# Designing a minibinder against a DUF4251 protein

The target, a DUF4251 domain-containing protein from Bacteroidales: MRLTRLVGFLGIVLFCAGQSLFAQSKQERKEQKERVVREIVDSGRIKIDVDRAVPMAGRSVNLTSPYSLEIHGDSILSYLPYFGRAYSAPYGGGEGLTFKEVATEKEQTSEKKGSSEIKFRVKTKEDVYMFRVEVYPNGSVTINVTPVNKQAITFYGDVALDLK

The starting binder, 69 residues long: QKEKYVEYKFLSNKLFELIQIVKDEETKEKLIKLNKKINLMLSGMYPASVSEAELQEAAKFYEEVLKAQ

The two are predicted to dock like this:
């Protein structure tokens, strides 16, 4: 008769122990990801995979093409669409925000909540762009782009965690 | 900060719409200059905090120009 209670108790103990180990493993993976993200940001070599655009006016746009922003020190490689209006009408639908340029006025600051802010200016043949990139500890990224001659646009994405 | 962003974003859209229809070149240039200042504030590159008075001044200028159209 006591064997049934012992087996039931042992089953409960093993289940509880499994739940505790699972919770610790989740926390460890989160902390590891946050360390990897911080290392990438500190390296100055960041690729952001972009999946959503929010124009100044209108609704957000889900992006299914492999849009990205890459930061390699002061070198900026952008492959981003543009949705918005220019001061001279109409915007002719150029190459969007597709360019390879060297940034100027680049600043990188760490914030108390563990996010990083990267600000820079890029001059292209088409416009001058002011970028503000916020990288959160979990690898989420917000990209605010303010052109001089057209409406601002915001992008959302994630830090690419590929080491290669 | 979030509330100010929304207010400036709304005003910038209205200014942009007005710029498209204004015919007087001097007025159009003033509107563009104002809207570029607002966009610089939205970018986070502008260091000064923006007051309610500055927002209301910009809105008053928008209404004055709109009324004259």
């Amino acid at each position: 008769m006591r064997l049934t209670r012992l087996v039931g108790f042992l089953g409960i103990v093993l289940f509880c122990a499994g739940q505790s180990l699972f919770a610790q493993s989740k926390q460890e993976r989160k902390e590891q990801k946050e360390r990897v993200v911080r290392e990438i940001v500190d390296s100055g070599r960041i690729k952001i995979d972009v999946d959503r655009a929010v124009p100044m006016a209108g609704r957000s746009v889900n992006l299914t093409s492999p849009y990205s922003l890459e930061i390699h020190g002061d070198s900026i490689l952008s492959y981003l669409p543009y949705f918005g209006r220019a001061y001279s009408a109409p915007y002719g639908g150029g190459e969007g925000l597709t360019f390879k340029e060297v940034a100027t006025e680049k600043e990188q600051t760490s914030e108390k909540k563990g996010s990083s802010e990267i600000k820079f200016r890029v001059k292209t043949k088409e416009d001058v762009y002011m970028f503000r990139v916020e990288v959160y500890p979990n690898g989420s990224v917000t990209i605010n782009v303010t052109p001089v001659n057209k409406q601002a646009i915001t992008f959302y994405g994630d830090v690419a965690l590929d080491l290669k | 900060q979030k509330e100010k962003y929304v207010e400036y974003k709304f005003l910038s859209n209205k200014l942009f719409e007005l710029i498209q229809i204004v015919k007087d070149e001097e007025t159009k240039e003033k509107l563009i200059k104002l809207n570029k200042k607002i966009n610089l504030m939205l970018s986070g590159m502008y260091p000064a905090s923006v007051s309610e008075a500055e927002l209301q001044e910009a809105a008053k200028f928008y209404e004055e120009v709109l009324k004259a159209q």

The site combines target strands, which carry K119, M130, F131, R132, N144 and T146, with loops bearing M56, A57, R85 to Y87, V148, Q151 and A152. The binder meets it with two helices and the loop that follows them. Every verdict on binding comes from a predicted interface, so structures and outcomes alike are computed, not measured.

Each round changes the incumbent, the best design so far, which stays in place unless a variant replaces it.

## Round 1

Binder E17, in helix 1, grazes the target's R85, while loop residue V50 makes no lasting contact. Is the predicted effect of E17D with V50F on affinity positive, negative or null?

Positive, most likely, and by a large margin; this variant becomes the incumbent. D17 forms a salt bridge with R85, binder N39 gains a hydrogen bond to the backbone of target A152, and F50 stays off the target. The shorter acid may position its charge better, though neither change is tested alone.

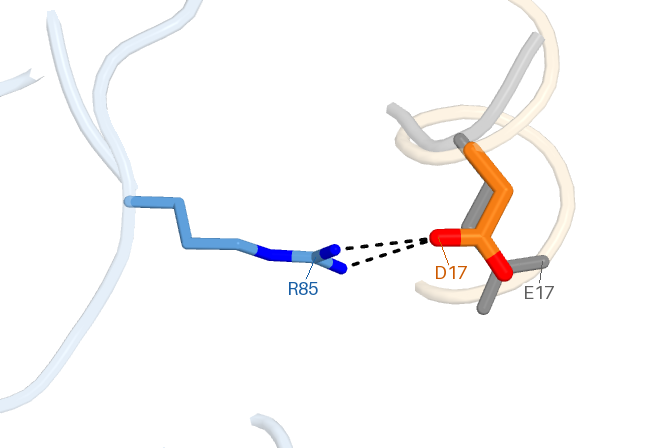
E17D beside target R85, with the old side chain gray, the new one orange and target residues blue. Here and below, any dashes link polar atoms that lie close in one sampled model; the description keeps to bonds found in a majority of the models.

## Round 2

Binder V6, in helix 1, has no stable target contact, and loop residue M45 rests on the target's M130, F131 and R132. Is this binder improved by V6D with M45I?

It appears not; predicted binding is about the same. D6 makes no contact either, and I45 keeps M130 and R132 but loses F131. Binder L40 picks up M130, perhaps compensating.

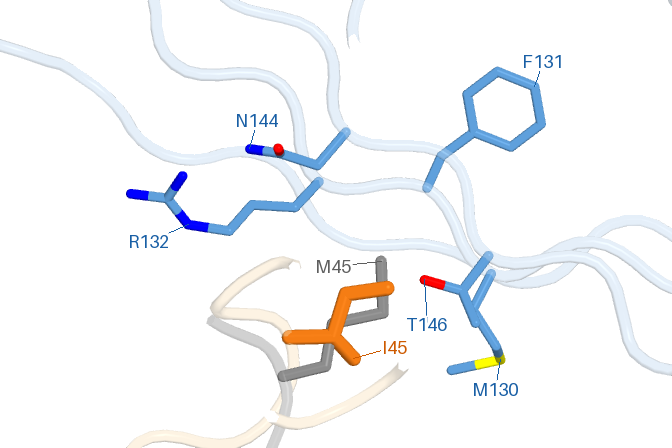
M45I with target M130, F131, R132, N144 and T146.

## Round 3

Binder N39, in helix 2, sits against target A152 and hydrogen-bonds to its backbone. How does N39Y affect the computed favourability of binding?

It drops sharply, and the model finds no reliable placement for the binder. Tyrosine is probably too bulky for a spot where a small amide reaches the target's backbone.

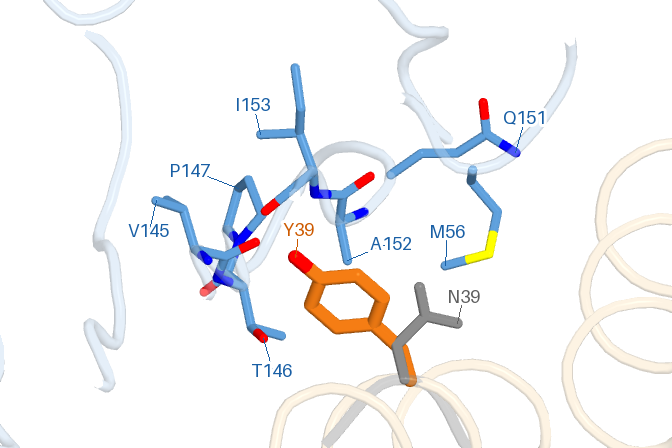
N39Y with target M56, T146, Q151 and A152.

## Round 4

Binder N13, in helix 1, touches target M56 and A57 and hydrogen-bonds to Q151 and the M56 backbone. What happens to binding in the N13T variant?

It is predicted to go down. T13 only brushes M56, and binder N39 trades target A152 for a hydrogen bond to Y87. Threonine probably lacks the reach to reproduce the amide's bonds.

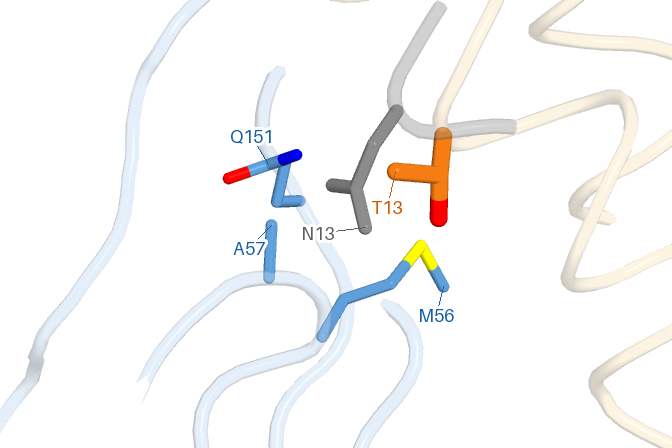
N13T with target M56, A57 and Q151.

## Round 5

Binder N39 bonds to the target's A152 backbone, and M45 covers target M130 to R132. The claim is that N39Y with M45I binds better than the incumbent. Agree or disagree?

Disagree; it is predicted to bind far worse, with no dependable binding arrangement. N39Y does this alone in round 3, so the result says little about I45.

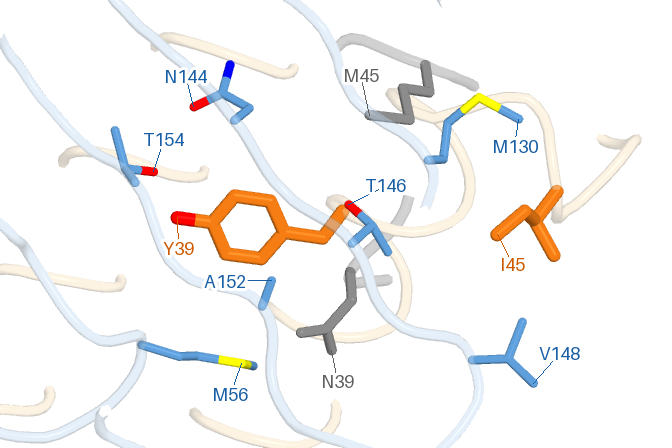
N39Y and M45I with target M56, M130, T146 and A152.

## Round 6

In helix 1, binder K9 leans on target M56, and Q20 skims target A86 and Y87. Would you rate K9E with Q20M as positive, negative or null for predicted affinity?

Strongly negative, most likely. The modelled complex is too uncertain to read. Glutamate reverses the charge and offers M56 less hydrocarbon than lysine does, but Q20M may also contribute.

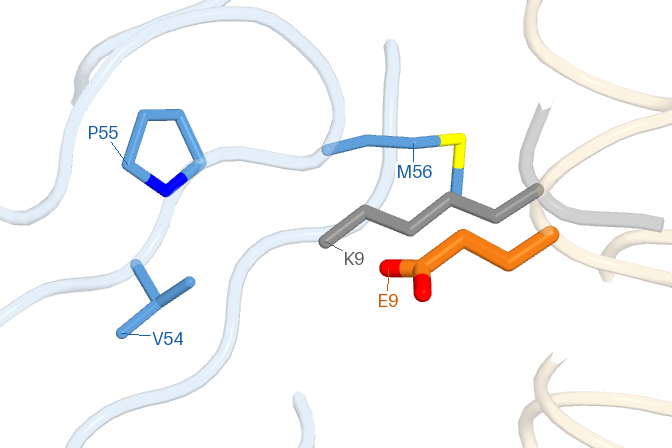
K9E with target V54, P55 and M56.

## Round 7

Binder M45 lies across the target's strand residues M130, F131 and R132. Is the binder improved by M45I alone?

It appears not; predicted binding worsens. I45 keeps M130 and F131 and makes a backbone hydrogen bond to target K119, but R132 is lost, as is binder N39's bond to A152. A branched side chain may fit this surface less easily than flexible methionine.

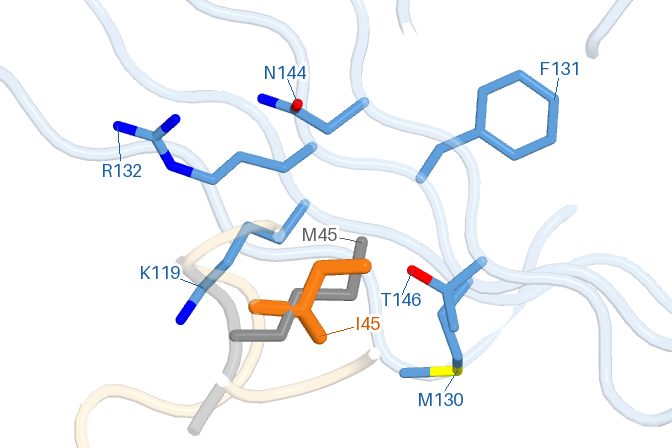
M45I with target K119, M130, F131 and R132.

## Round 8

Binder K9 lays its side chain against target M56. How is the computed favourability of binding affected by K9L?

It goes down. L9 still touches M56, but binder N13 and N39 lose their hydrogen bonds to the target's backbone. Leucine may seat the helices slightly differently, so a greasier neighbour for methionine is not automatically a better one.

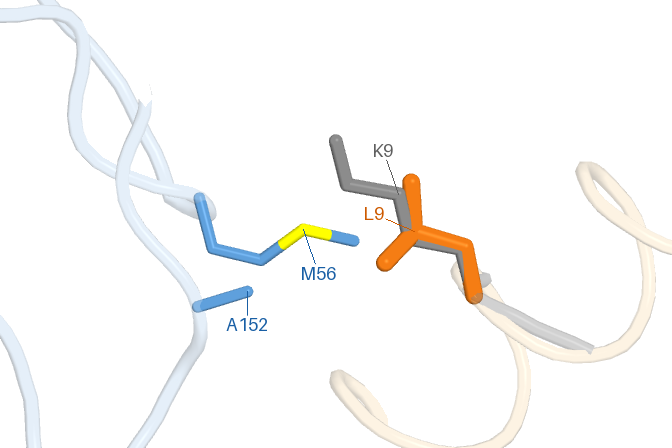
K9L with target M56 and A152.

## Round 9

Binder K9 contacts target M56, while N35, in helix 2, rests against target Y87 and hydrogen-bonds to it. What happens to binding with K9E and N35E?

It is expected to fall steeply, and no trustworthy complex emerges. K9E is shared with round 6, which makes it a suspect, though the longer side chain at 35 could also disturb the Y87 contact.

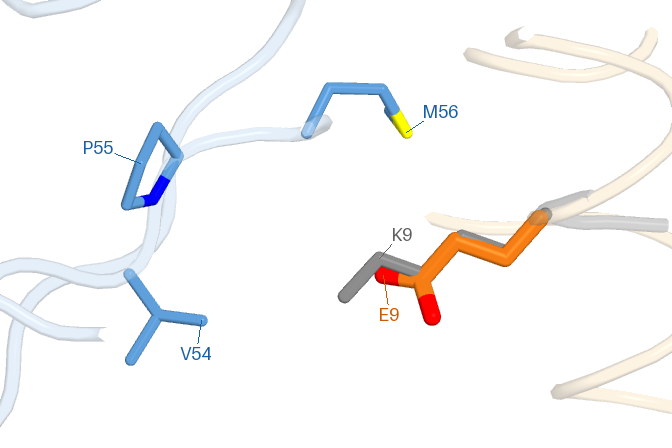
K9E beside target V54, P55 and M56.

## Round 10

Binder N39 bonds to the target's A152 backbone, and loop residue G44 just reaches target R132. Suppose someone claims that N39Y with G44W beats the incumbent. Do you agree?

Disagree; modelled binding is far worse, and the binder's position is unresolved. N39Y is enough to account for that, leaving the effect of tryptophan unknown.

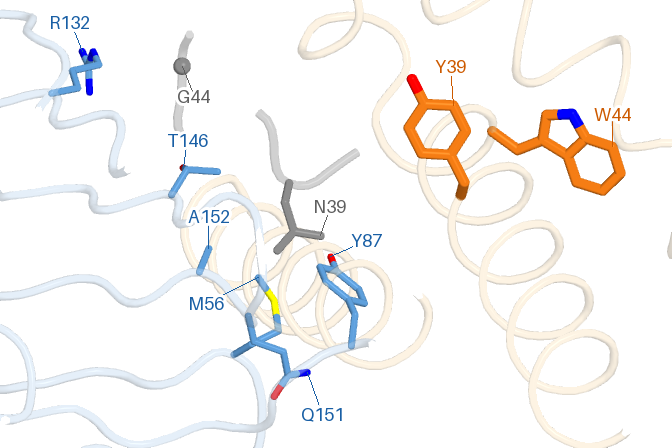
N39Y and G44W with target M56, R132 and A152.

## Round 11

Binder K9 touches target M56, and S43, in helix 2, touches target N144 and hydrogen-bonds to T146. Is K9F with S43T positive, negative or null for predicted affinity?

Negative, most likely. The binder shifts: F9 meets M56 and A152, while T43 meets M130, T146 and V148 and bonds through its backbone to target R121. Binder N13 and N39 lose their bonds to the target's backbone, which the new contacts apparently do not repay. Either change could be responsible.

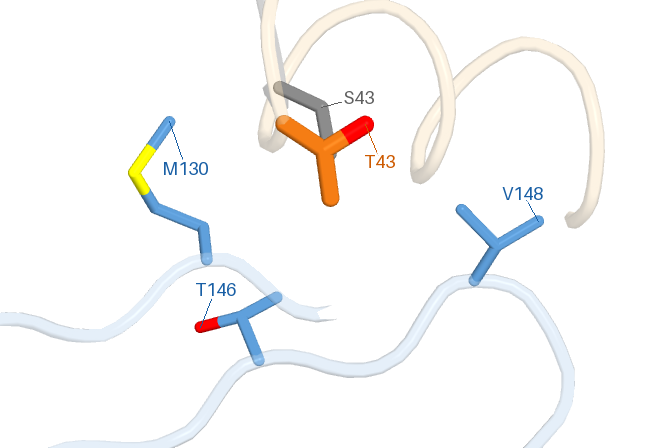
S43T with target M130, T146 and V148.

## Round 12

Binder N35 contacts and hydrogen-bonds to target Y87, and M45 spans target M130 to R132. Is this binder improved by N35D with M45I?

It appears so; predicted binding improves, and both changes enter the incumbent. D35 keeps both interactions with Y87, while I45 touches only M130. Since M45I alone is worse, N35D is the likely source of the gain. A carboxylate of asparagine's size may accept a stronger hydrogen bond from the tyrosine hydroxyl.

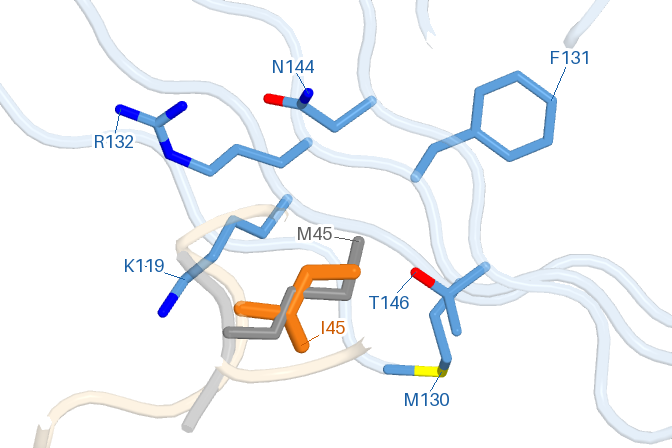
M45I with target K119, M130, F131 and R132.

## Round 13

Binder I19, in helix 1, makes a nonpolar contact with target Y87. How does I19H affect the computed favourability of binding?

It goes up, and H19 joins the incumbent. Histidine keeps the contact and adds a hydrogen bond to the Y87 backbone, so its ring plausibly supplies both shape and polarity. Binder S12 and D35 also gain bonds to target Q151, and N39 reaches M56, although K36 no longer rests against V148.

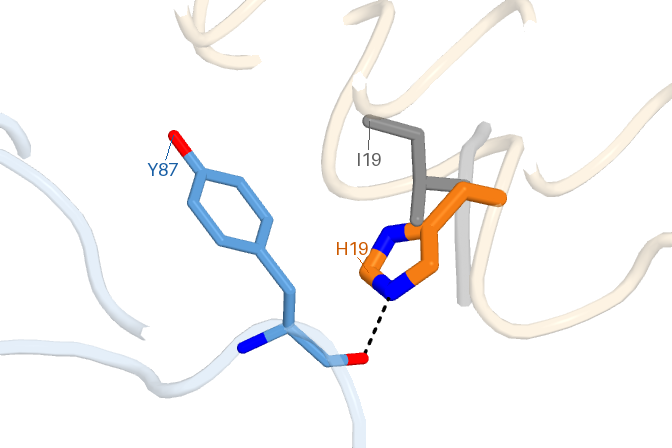
I19H beside target Y87.

## Round 14

In helix 1, binder S12 hydrogen-bonds to target Q151. N13 now bonds to target R85 and the M56 backbone, and touches A57. What happens to binding with S12A and N13R?

It likely goes far down, as the prediction yields no credible docking. Alanine removes a hydroxyl, and arginine puts a long, positive side chain near R85. Either could be costly.

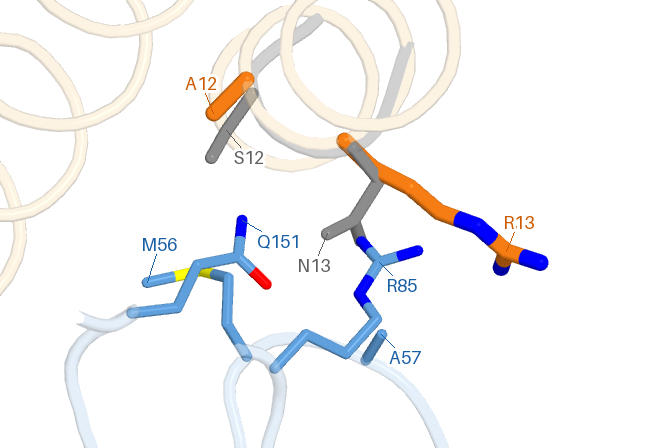
S12A and N13R with target M56, A57, R85 and Q151.

## Round 15

Binder K36, in helix 2, lies against target Y87 and bonds to the V148 backbone. I45 now touches target M130 and F131, with a backbone bond to K119. The claim is that K36N with I45L binds better. Agree or disagree?

Disagree; it is predicted to bind much worse. The binder shifts, N36 has no lasting contact, L45 only grazes target T146, and binder N13 loses A57 and its M56 bond. Asparagine may be too short to stand in for lysine, but the changes cannot be separated.

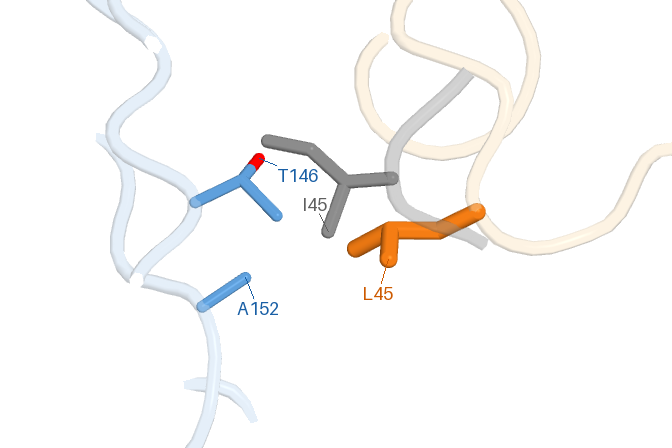
I45L with target T146 and A152.

## Round 16

Binder K36 links target Y87 and V148, and loop residue Y46 rests on target M130. How would you rate K36M with Y46Q for predicted affinity: positive, negative or null?

Negative, most likely, and heavily so. The binder docks differently, with M36 against target V54 and M56, and Q46 off the target. Losing the lysine's amine, the aromatic ring or both may undo the original arrangement.

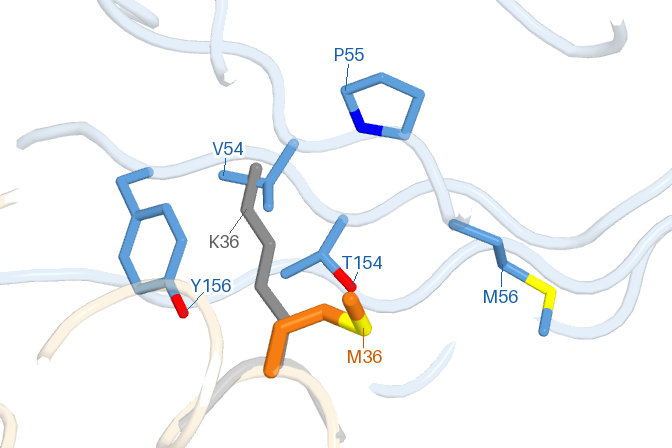
K36M with target V54, P55 and M56.

## Round 17

Binder K9 contacts target M56, while H19 touches target Y87 and bonds to its backbone. Is the binder improved by K9F with H19W?

It appears not; predicted binding is far worse, and no placement is convincing. Tryptophan may crowd Y87, though K9F also features in a weaker variant in round 11.

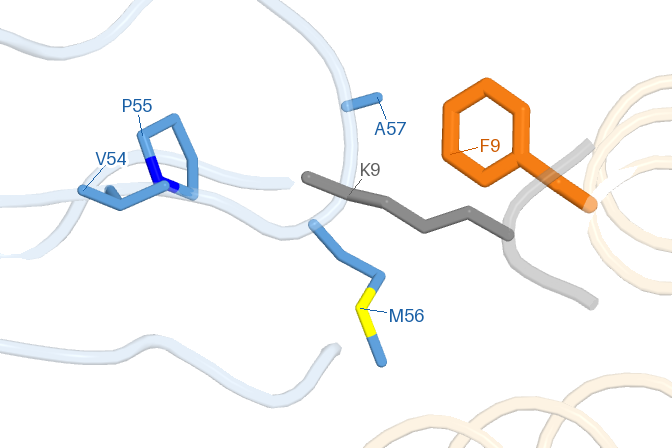
K9F with target V54, P55, M56 and A57.

## Round 18

Binder H19 both lies against target Y87 and hydrogen-bonds to its backbone. How is the computed favourability of binding affected by H19K alone?

It goes down. K19 keeps both interactions, so the contacts do not explain the loss. A rigid ring may simply cost less to hold in place than a flexible chain.

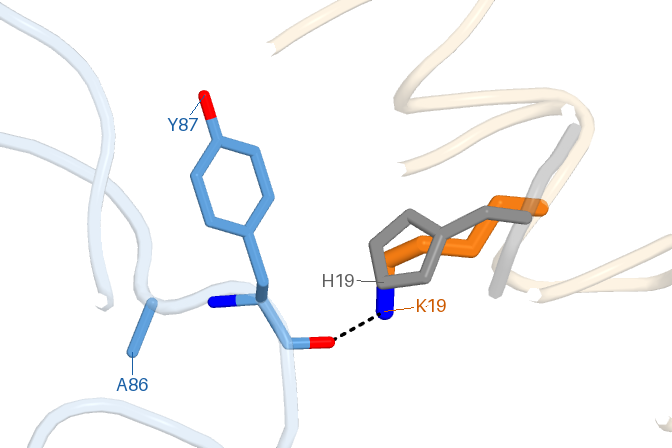
H19K with target A86 and Y87.

## Round 19

Binder N13 engages target M56, A57 and R85, and I45 engages target K119, M130 and F131. What happens to binding with N13G and I45T?

It is predicted to go down a long way. G13 merely brushes R85, and T45 scarcely reaches target R132. Glycine removes the amide and may loosen the helix, while threonine offers less nonpolar surface; their shares of the loss are unknown.

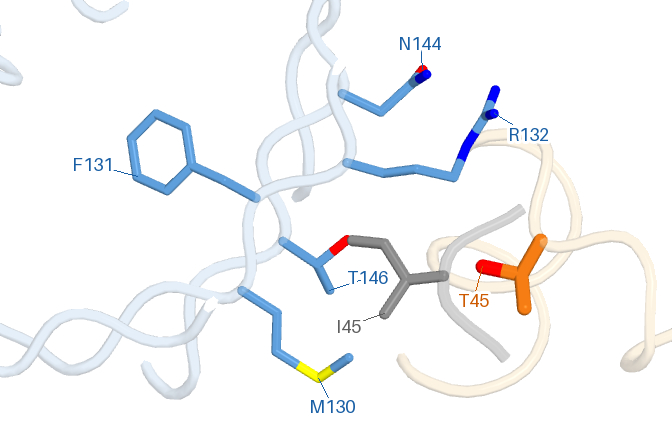
I45T with target M130, F131 and R132.

## What this target wants

The best design is the one from round 13. It carries E17D, I19H, N35D, M45I and V50F, and is predicted to bind far better than the start, with a confidently modelled interface.

Its sequence: QKEKYVEYKFLSNKLFDLHQIVKDEETKEKLIKLDKKINLMLSGIYPASFSEAELQEAAKFYEEVLKAQ

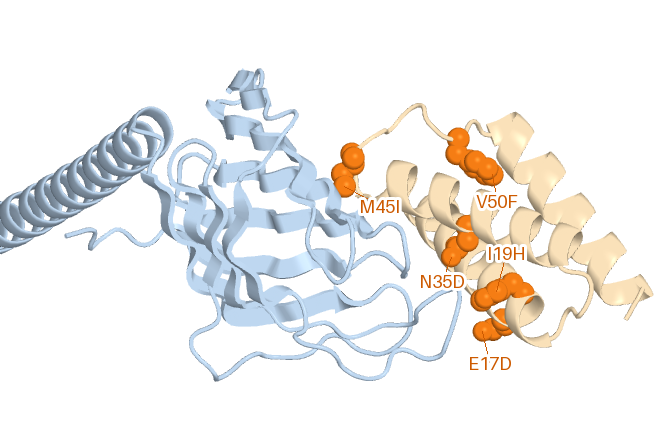
The final complex, with the target pale blue, the binder pale orange and side chains that differ from the start as orange spheres.

The predictions favor surrounding the target's Y87 with nonpolar surface and hydrogen-bonding partners. Binder F16 and I32 supply the surface, histidine at 19 reaches the backbone, and aspartate at 35 bonds to both Y87 and Q151. Lysine at 36 bridges to the V148 backbone, and aspartate at 17 pairs with R85.

They also favor asparagines at binder positions 13 and 39, bonding to the backbones of target M56 and A152; several weaker variants lose one or both bonds. Lysine at 9 rests against M56, and serines at 12 and 43 bond to Q151 and T146. Over the target's M130, the favored designs keep Y46 and a nonpolar residue at 45, though isoleucine shows no advantage over methionine on its own.

The clearest changes to avoid, each predicted to weaken binding by itself, are tyrosine at 39, threonine at 13, leucine at 9 and lysine at 19. Glutamate or phenylalanine at 9 and replacements for K36 also fare poorly, but are tested only alongside other changes.